Q: The target is a Streptomyces anti-sigma factor antagonist: MTPIHDADRPARRLRAEQRTAAGIRVVSLHGEIDHNAKDLLRKALGPYDARPAHIVADLGGVTFLDSSGISVFIAAHQQIADAGGWLRIAAPQEAVREVLRLVTVDSVIACYPTLEQALSG

The starting nanobody, numbered sequentially along its chain, is: QVQLVESGGGSVQAGGSLRLSCAASGNISSFFALGWFRQGPGKEREGVASIFTDVDATYYTDSVKGRFTISQDNAKNTIYLQMNSLKPEDTAMYFCAGIPEDRVSTGGTESDFYWGRGTQVTVSS

A: All structures and outcomes here are computed predictions about the interface, not measurements.

Q: The first trial is G to D at binder position 108, where the CDR3 glycine grazes target L102. Which binds more strongly, this variant or the starting template?

A: Neither; they are predicted to be about equivalent, so G108 stays. Aspartate also just brushes L102, suggesting little role for this side chain.

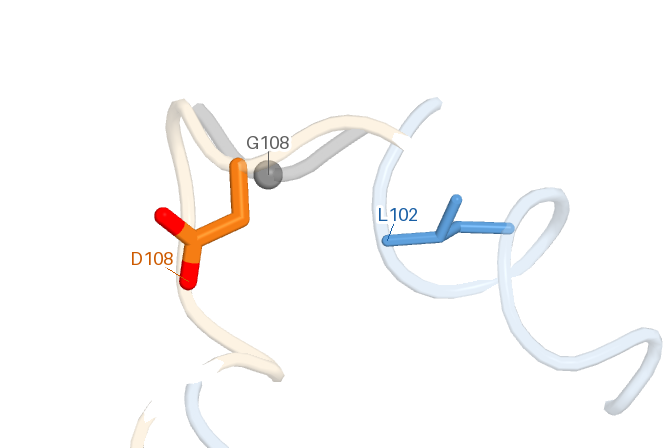
G to D at 108 near L102, with the old side chain gray, the new orange and target residues blue. Throughout, dashed lines are the polar contacts of just the one model drawn; some don't hold up in repeat predictions, and the text doesn't count them.

Q: In CDR3, V104 makes a backbone-to-backbone hydrogen bond with target S67. Does V to H at position 104 make the binder stick better?

A: No, predicted binding is far worse, with no reliable pose. The larger, polar ring may not fit where the backbones meet.

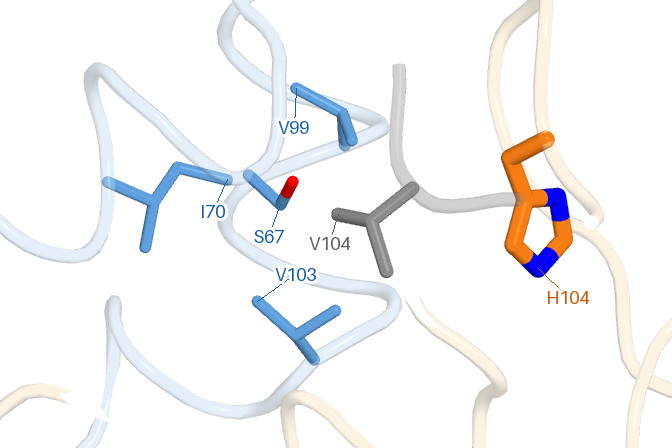
V to H at 104, overlaid on the template pose near S67, I70, V99 and V103.

Q: Binder T106 packs against target F64, L65, A95 and V96, pairing backbones with L65. With T to D at position 106, which way would binding move?

A: Sharply downward, most likely, and no trustworthy pose emerges. Burying a charge among these nonpolar residues is probably costly.

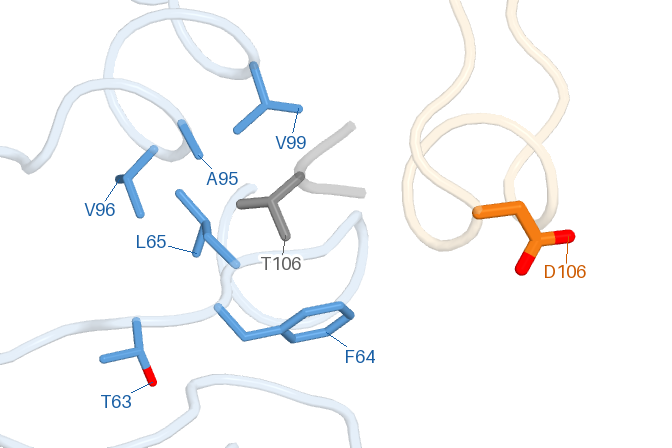
T to D at 106, overlaid on the template pose near F64, L65, A95 and V96.

Q: How does predicted affinity change with T to S at position 106, in that same nonpolar patch?

A: It rises, and this becomes the template. Serine keeps the backbone pairing, touches target F64 and A95, and adds a hydrogen bond to the L65 backbone. Shedding a methyl may let the hydroxyl settle better.

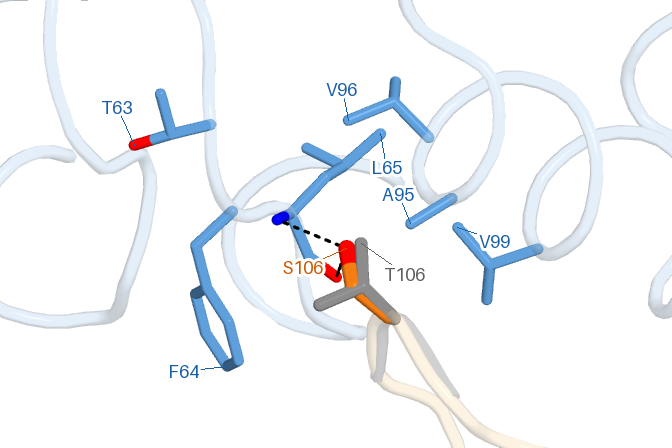
T to S at 106 beside F64, L65, A95 and V96.

Q: Neighbouring G107 has no steady target contact. How does G to R at position 107 rank against the template?

A: The template is predicted to bind more strongly. Arginine forms a salt bridge with target E32 and packs on F64, but approaches the like-charged R12. Binder F32 and V104 lose target V103, so repulsion or a shifted loop may outweigh the gain.

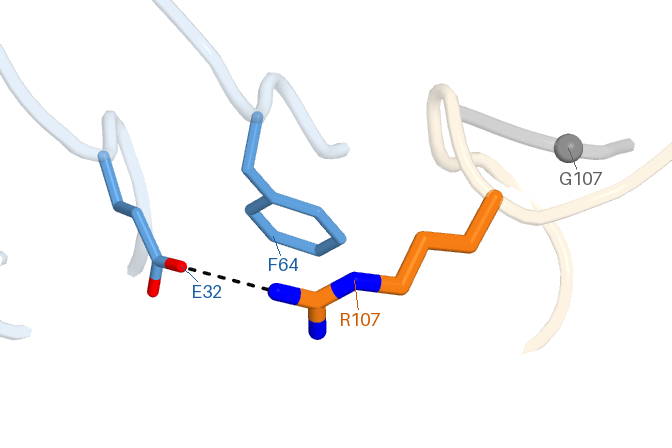
G to R at 107 beside E32 and F64.

Q: Binder S106 touches target F64 and A95 and hydrogen-bonds to L65. Does S to W at position 106 improve binding?

A: No, predicted binding is much worse, and the pose is uncertain. The indole is probably too bulky here.

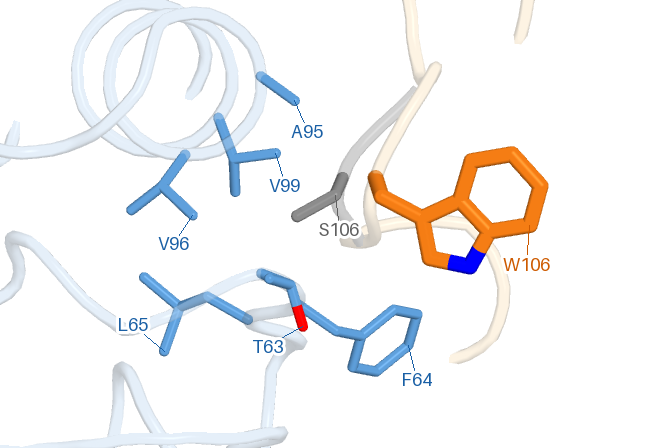
S to W at 106 near F64, L65, A95 and V96.

Q: In CDR1, A33 makes no consistent target contact. Where would A to L at position 33 take binding?

A: Upward, the prediction says, and leucine joins the template. It reaches target V103, plausibly filling a nonpolar gap that alanine leaves open.

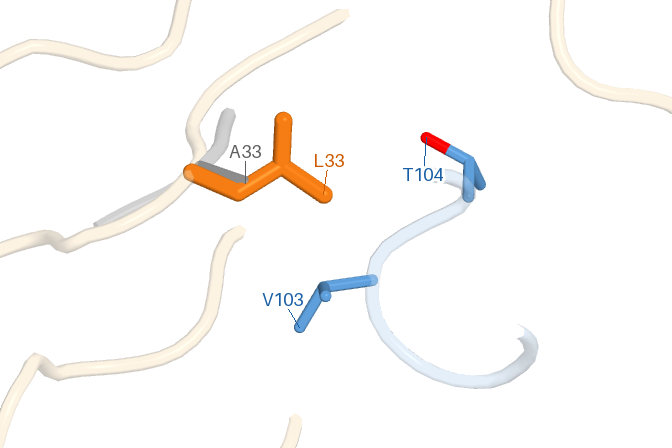
A to L at 33 beside V103 and T104.

Q: What happens to predicted affinity with S to Y at position 106, replacing the serine bonded to target L65?

A: It falls steeply. Tyrosine packs on target T63, F64, A95 and V96 and hydrogen-bonds to the T63 and F64 backbone, but loses L65. As with tryptophan, bulk probably disrupts the backbone pairing.

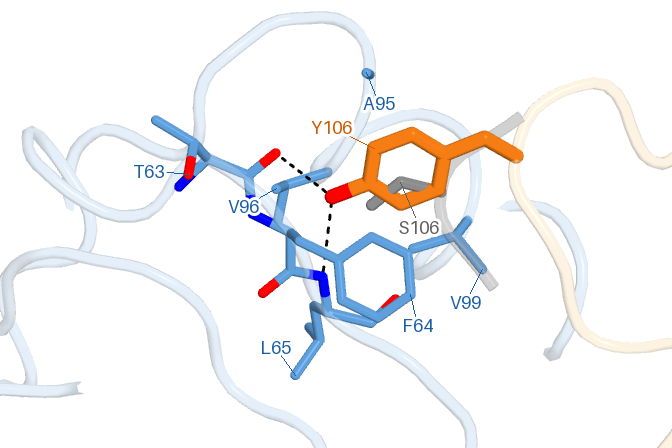
S to Y at 106 beside T63, F64, L65, A95 and V96.

Q: The next trial combines D to L at position 54, A to L at 57 and V to T at 104. In CDR2, D54 skims target S71, and A57 skims I74 and Q78. V104 packs on target S67 and V103, pairing backbones with S67. Which design ranks higher?

A: The template, by a wide predicted margin. The variant has no dependable pose, so contacts offer no explanation, and no single substitution can be blamed.

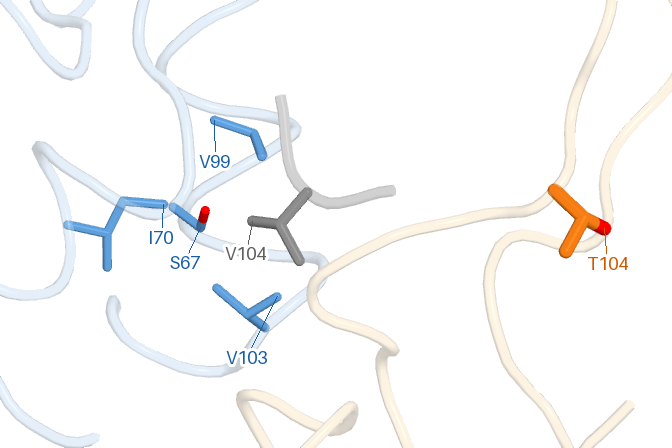
V to T at 104, overlaid on the template pose near S67, I70, V99 and V103.

Q: Another trial combines D to E at position 54, S to N at 105 and T to G at 109. D54 grazes target S71, S105 packs on F64 and D66, and T109 brushes L102. Does the binder hold better?

A: Yes, predicted binding improves, and all three enter the template. E54 forms a salt bridge with target K38, N105 keeps serine's packing and hydrogen-bonds to the L65 backbone, and G109 still brushes L102. Binder Y59 also gains a hydrogen bond to target H77. Longer polar side chains may reach partners better, but the credit cannot be divided.

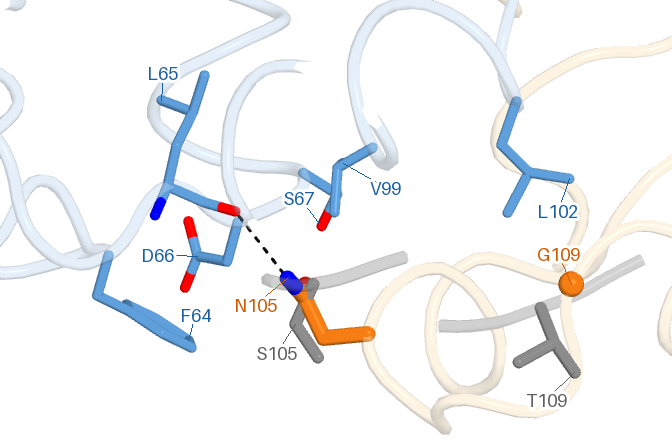
S to N at 105 and T to G at 109 near F64, L65, D66 and L102.

Q: In CDR3, E101 packs against and hydrogen-bonds to target S67. Which way would E to A at position 101 move binding?

A: Probably nowhere; the prediction stays flat, and glutamate remains. Alanine hardly reaches S67, and binder Y59 loses target H77, so these contacts seem dispensable here.

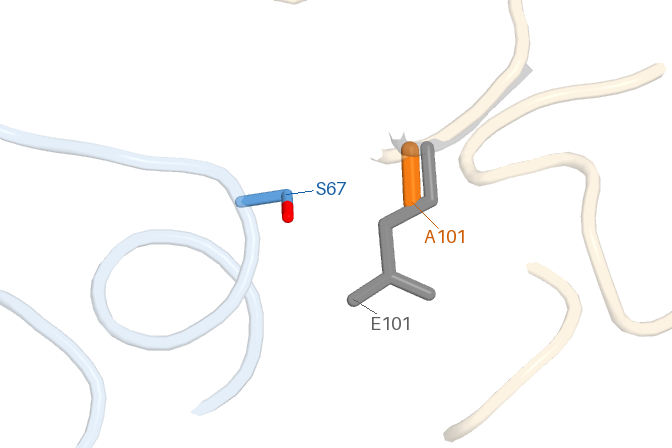
E to A at 101 beside S67.

Q: In CDR2, F52 rests on target I74 and V105. What does F to Y at position 52 do to predicted affinity?

A: It holds steady, so phenylalanine stays. Tyrosine keeps the packing and hydrogen-bonds to target T104 and the V103 backbone. Those bonds may only repay the cost of stripping water from the hydroxyl.

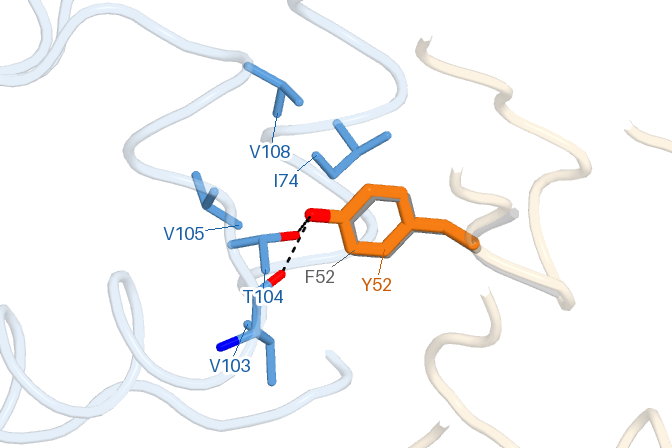
F to Y at 52 beside I74, V103, T104 and V105.

Q: Also in CDR2, Y59 packs on target H77, Q78 and V108 and hydrogen-bonds to H77. How does Y to T at position 59 rank?

A: The template is predicted to bind far more strongly. Threonine touches only target S107, apparently too short to replace the ring's broad packing.

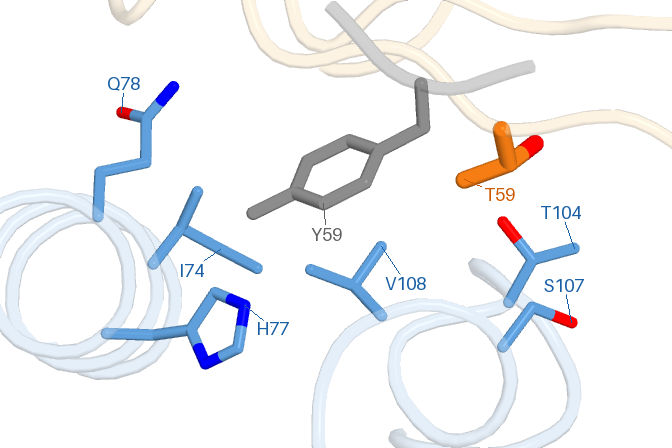
Y to T at 59 near H77, Q78, S107 and V108.

Q: Binder L33 packs on target V103. Does L to Y at position 33 strengthen binding?

A: No, predicted binding is far worse. Tyrosine keeps V103 and hydrogen-bonds to target T104, but binder V55, Y59 and I99 each lose a contact. The larger ring may push the surfaces out of alignment.

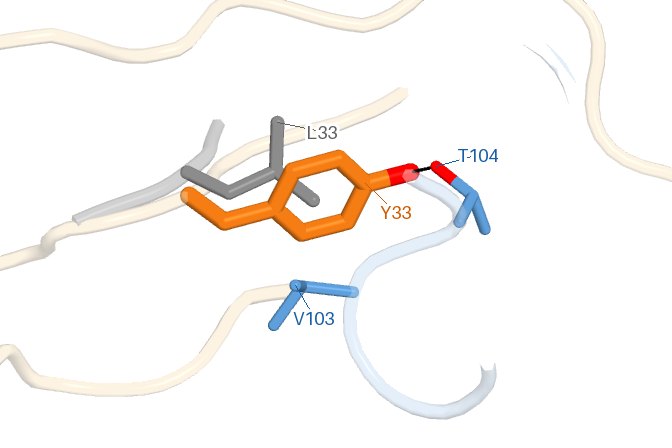
L to Y at 33 beside V103 and T104.

Q: Binder G109 only skims target L102. Where would G to W at position 109 send binding?

A: Far downward, in the prediction. Tryptophan packs on L102 and CDR3 gains backbone hydrogen bonds, while binder Y59 loses target H77 and binder E101 changes its bond to target S67. These contacts do not readily explain so large a drop; loop strain is possible.

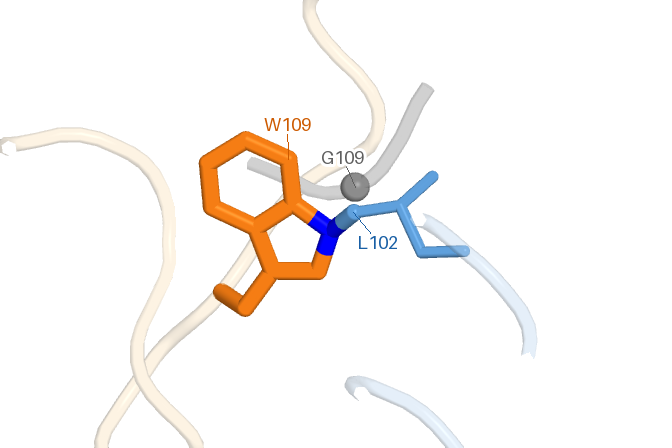
G to W at 109 near L102, with the template overlaid on the variant's pose.

Q: In CDR3, F113 packs on target L102. How does predicted affinity respond to F to W at position 113?

A: It rises, and tryptophan is kept. It hydrogen-bonds to the L102 backbone, presumably through the ring NH that phenylalanine lacks. Binder T58, Y59 and I99 also gain contacts with target Q78, I74 and V103, respectively, suggesting a snugger overall fit.

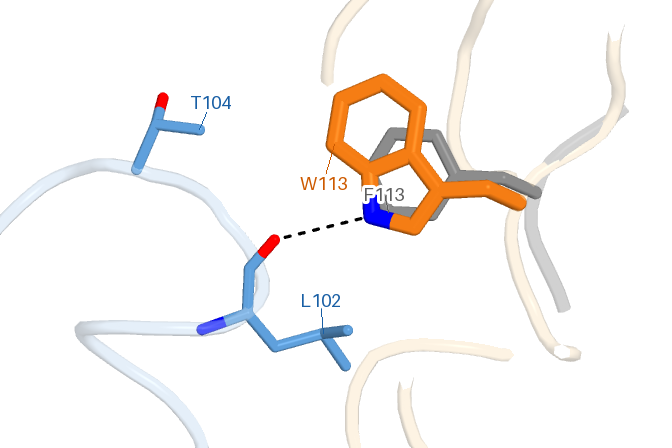
F to W at 113 beside L102 and T104.

Q: Which design is best overall?

A: That one, with a confidently modelled interface and far stronger predicted binding than the start. It carries L33, E54, N105, S106, G109 and W113: QVQLVESGGGSVQAGGSLRLSCAASGNISSFFLLGWFRQGPGKEREGVASIFTEVDATYYTDSVKGRFTISQDNAKNTIYLQMNSLKPEDTAMYFCAGIPEDRVNSGGGESDWYWGRGTQVTVSS

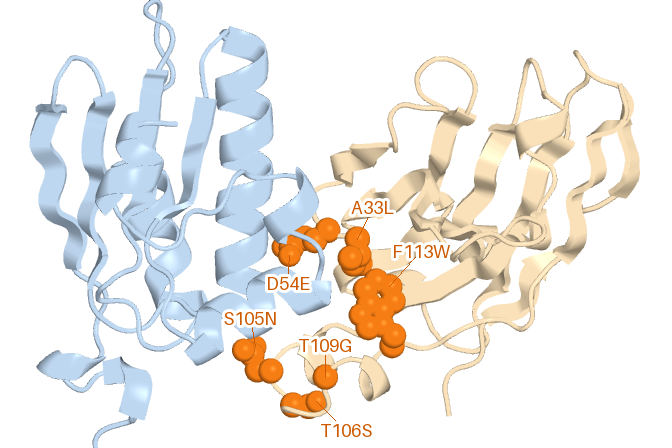
The final complex, with the target pale blue, the binder pale orange and changed side chains as orange spheres.

Q: What does this target want from a binder?

A: The predictions favor nonpolar cover for target I70, I74, L102, V103 and V105, supplied by binder F32, L33, F52, I99 and V104. Position 33 suits a medium aliphatic side chain, and 59 a tyrosine spanning target H77, Q78 and V108.

They also favor hydrogen bonds to the target's backbone, from binder W113 to L102, N105 to L65 and T58 to Q78. Position 106 prefers a small, uncharged residue, although neither S106 nor E54 shows a steady contact in the final model.

Avoid aspartate or large rings at 106, histidine at 104, arginine at 107, tyrosine at 33, tryptophan at 109 and shortening Y59 to threonine. Extra contacts alone do not ensure stronger predicted binding.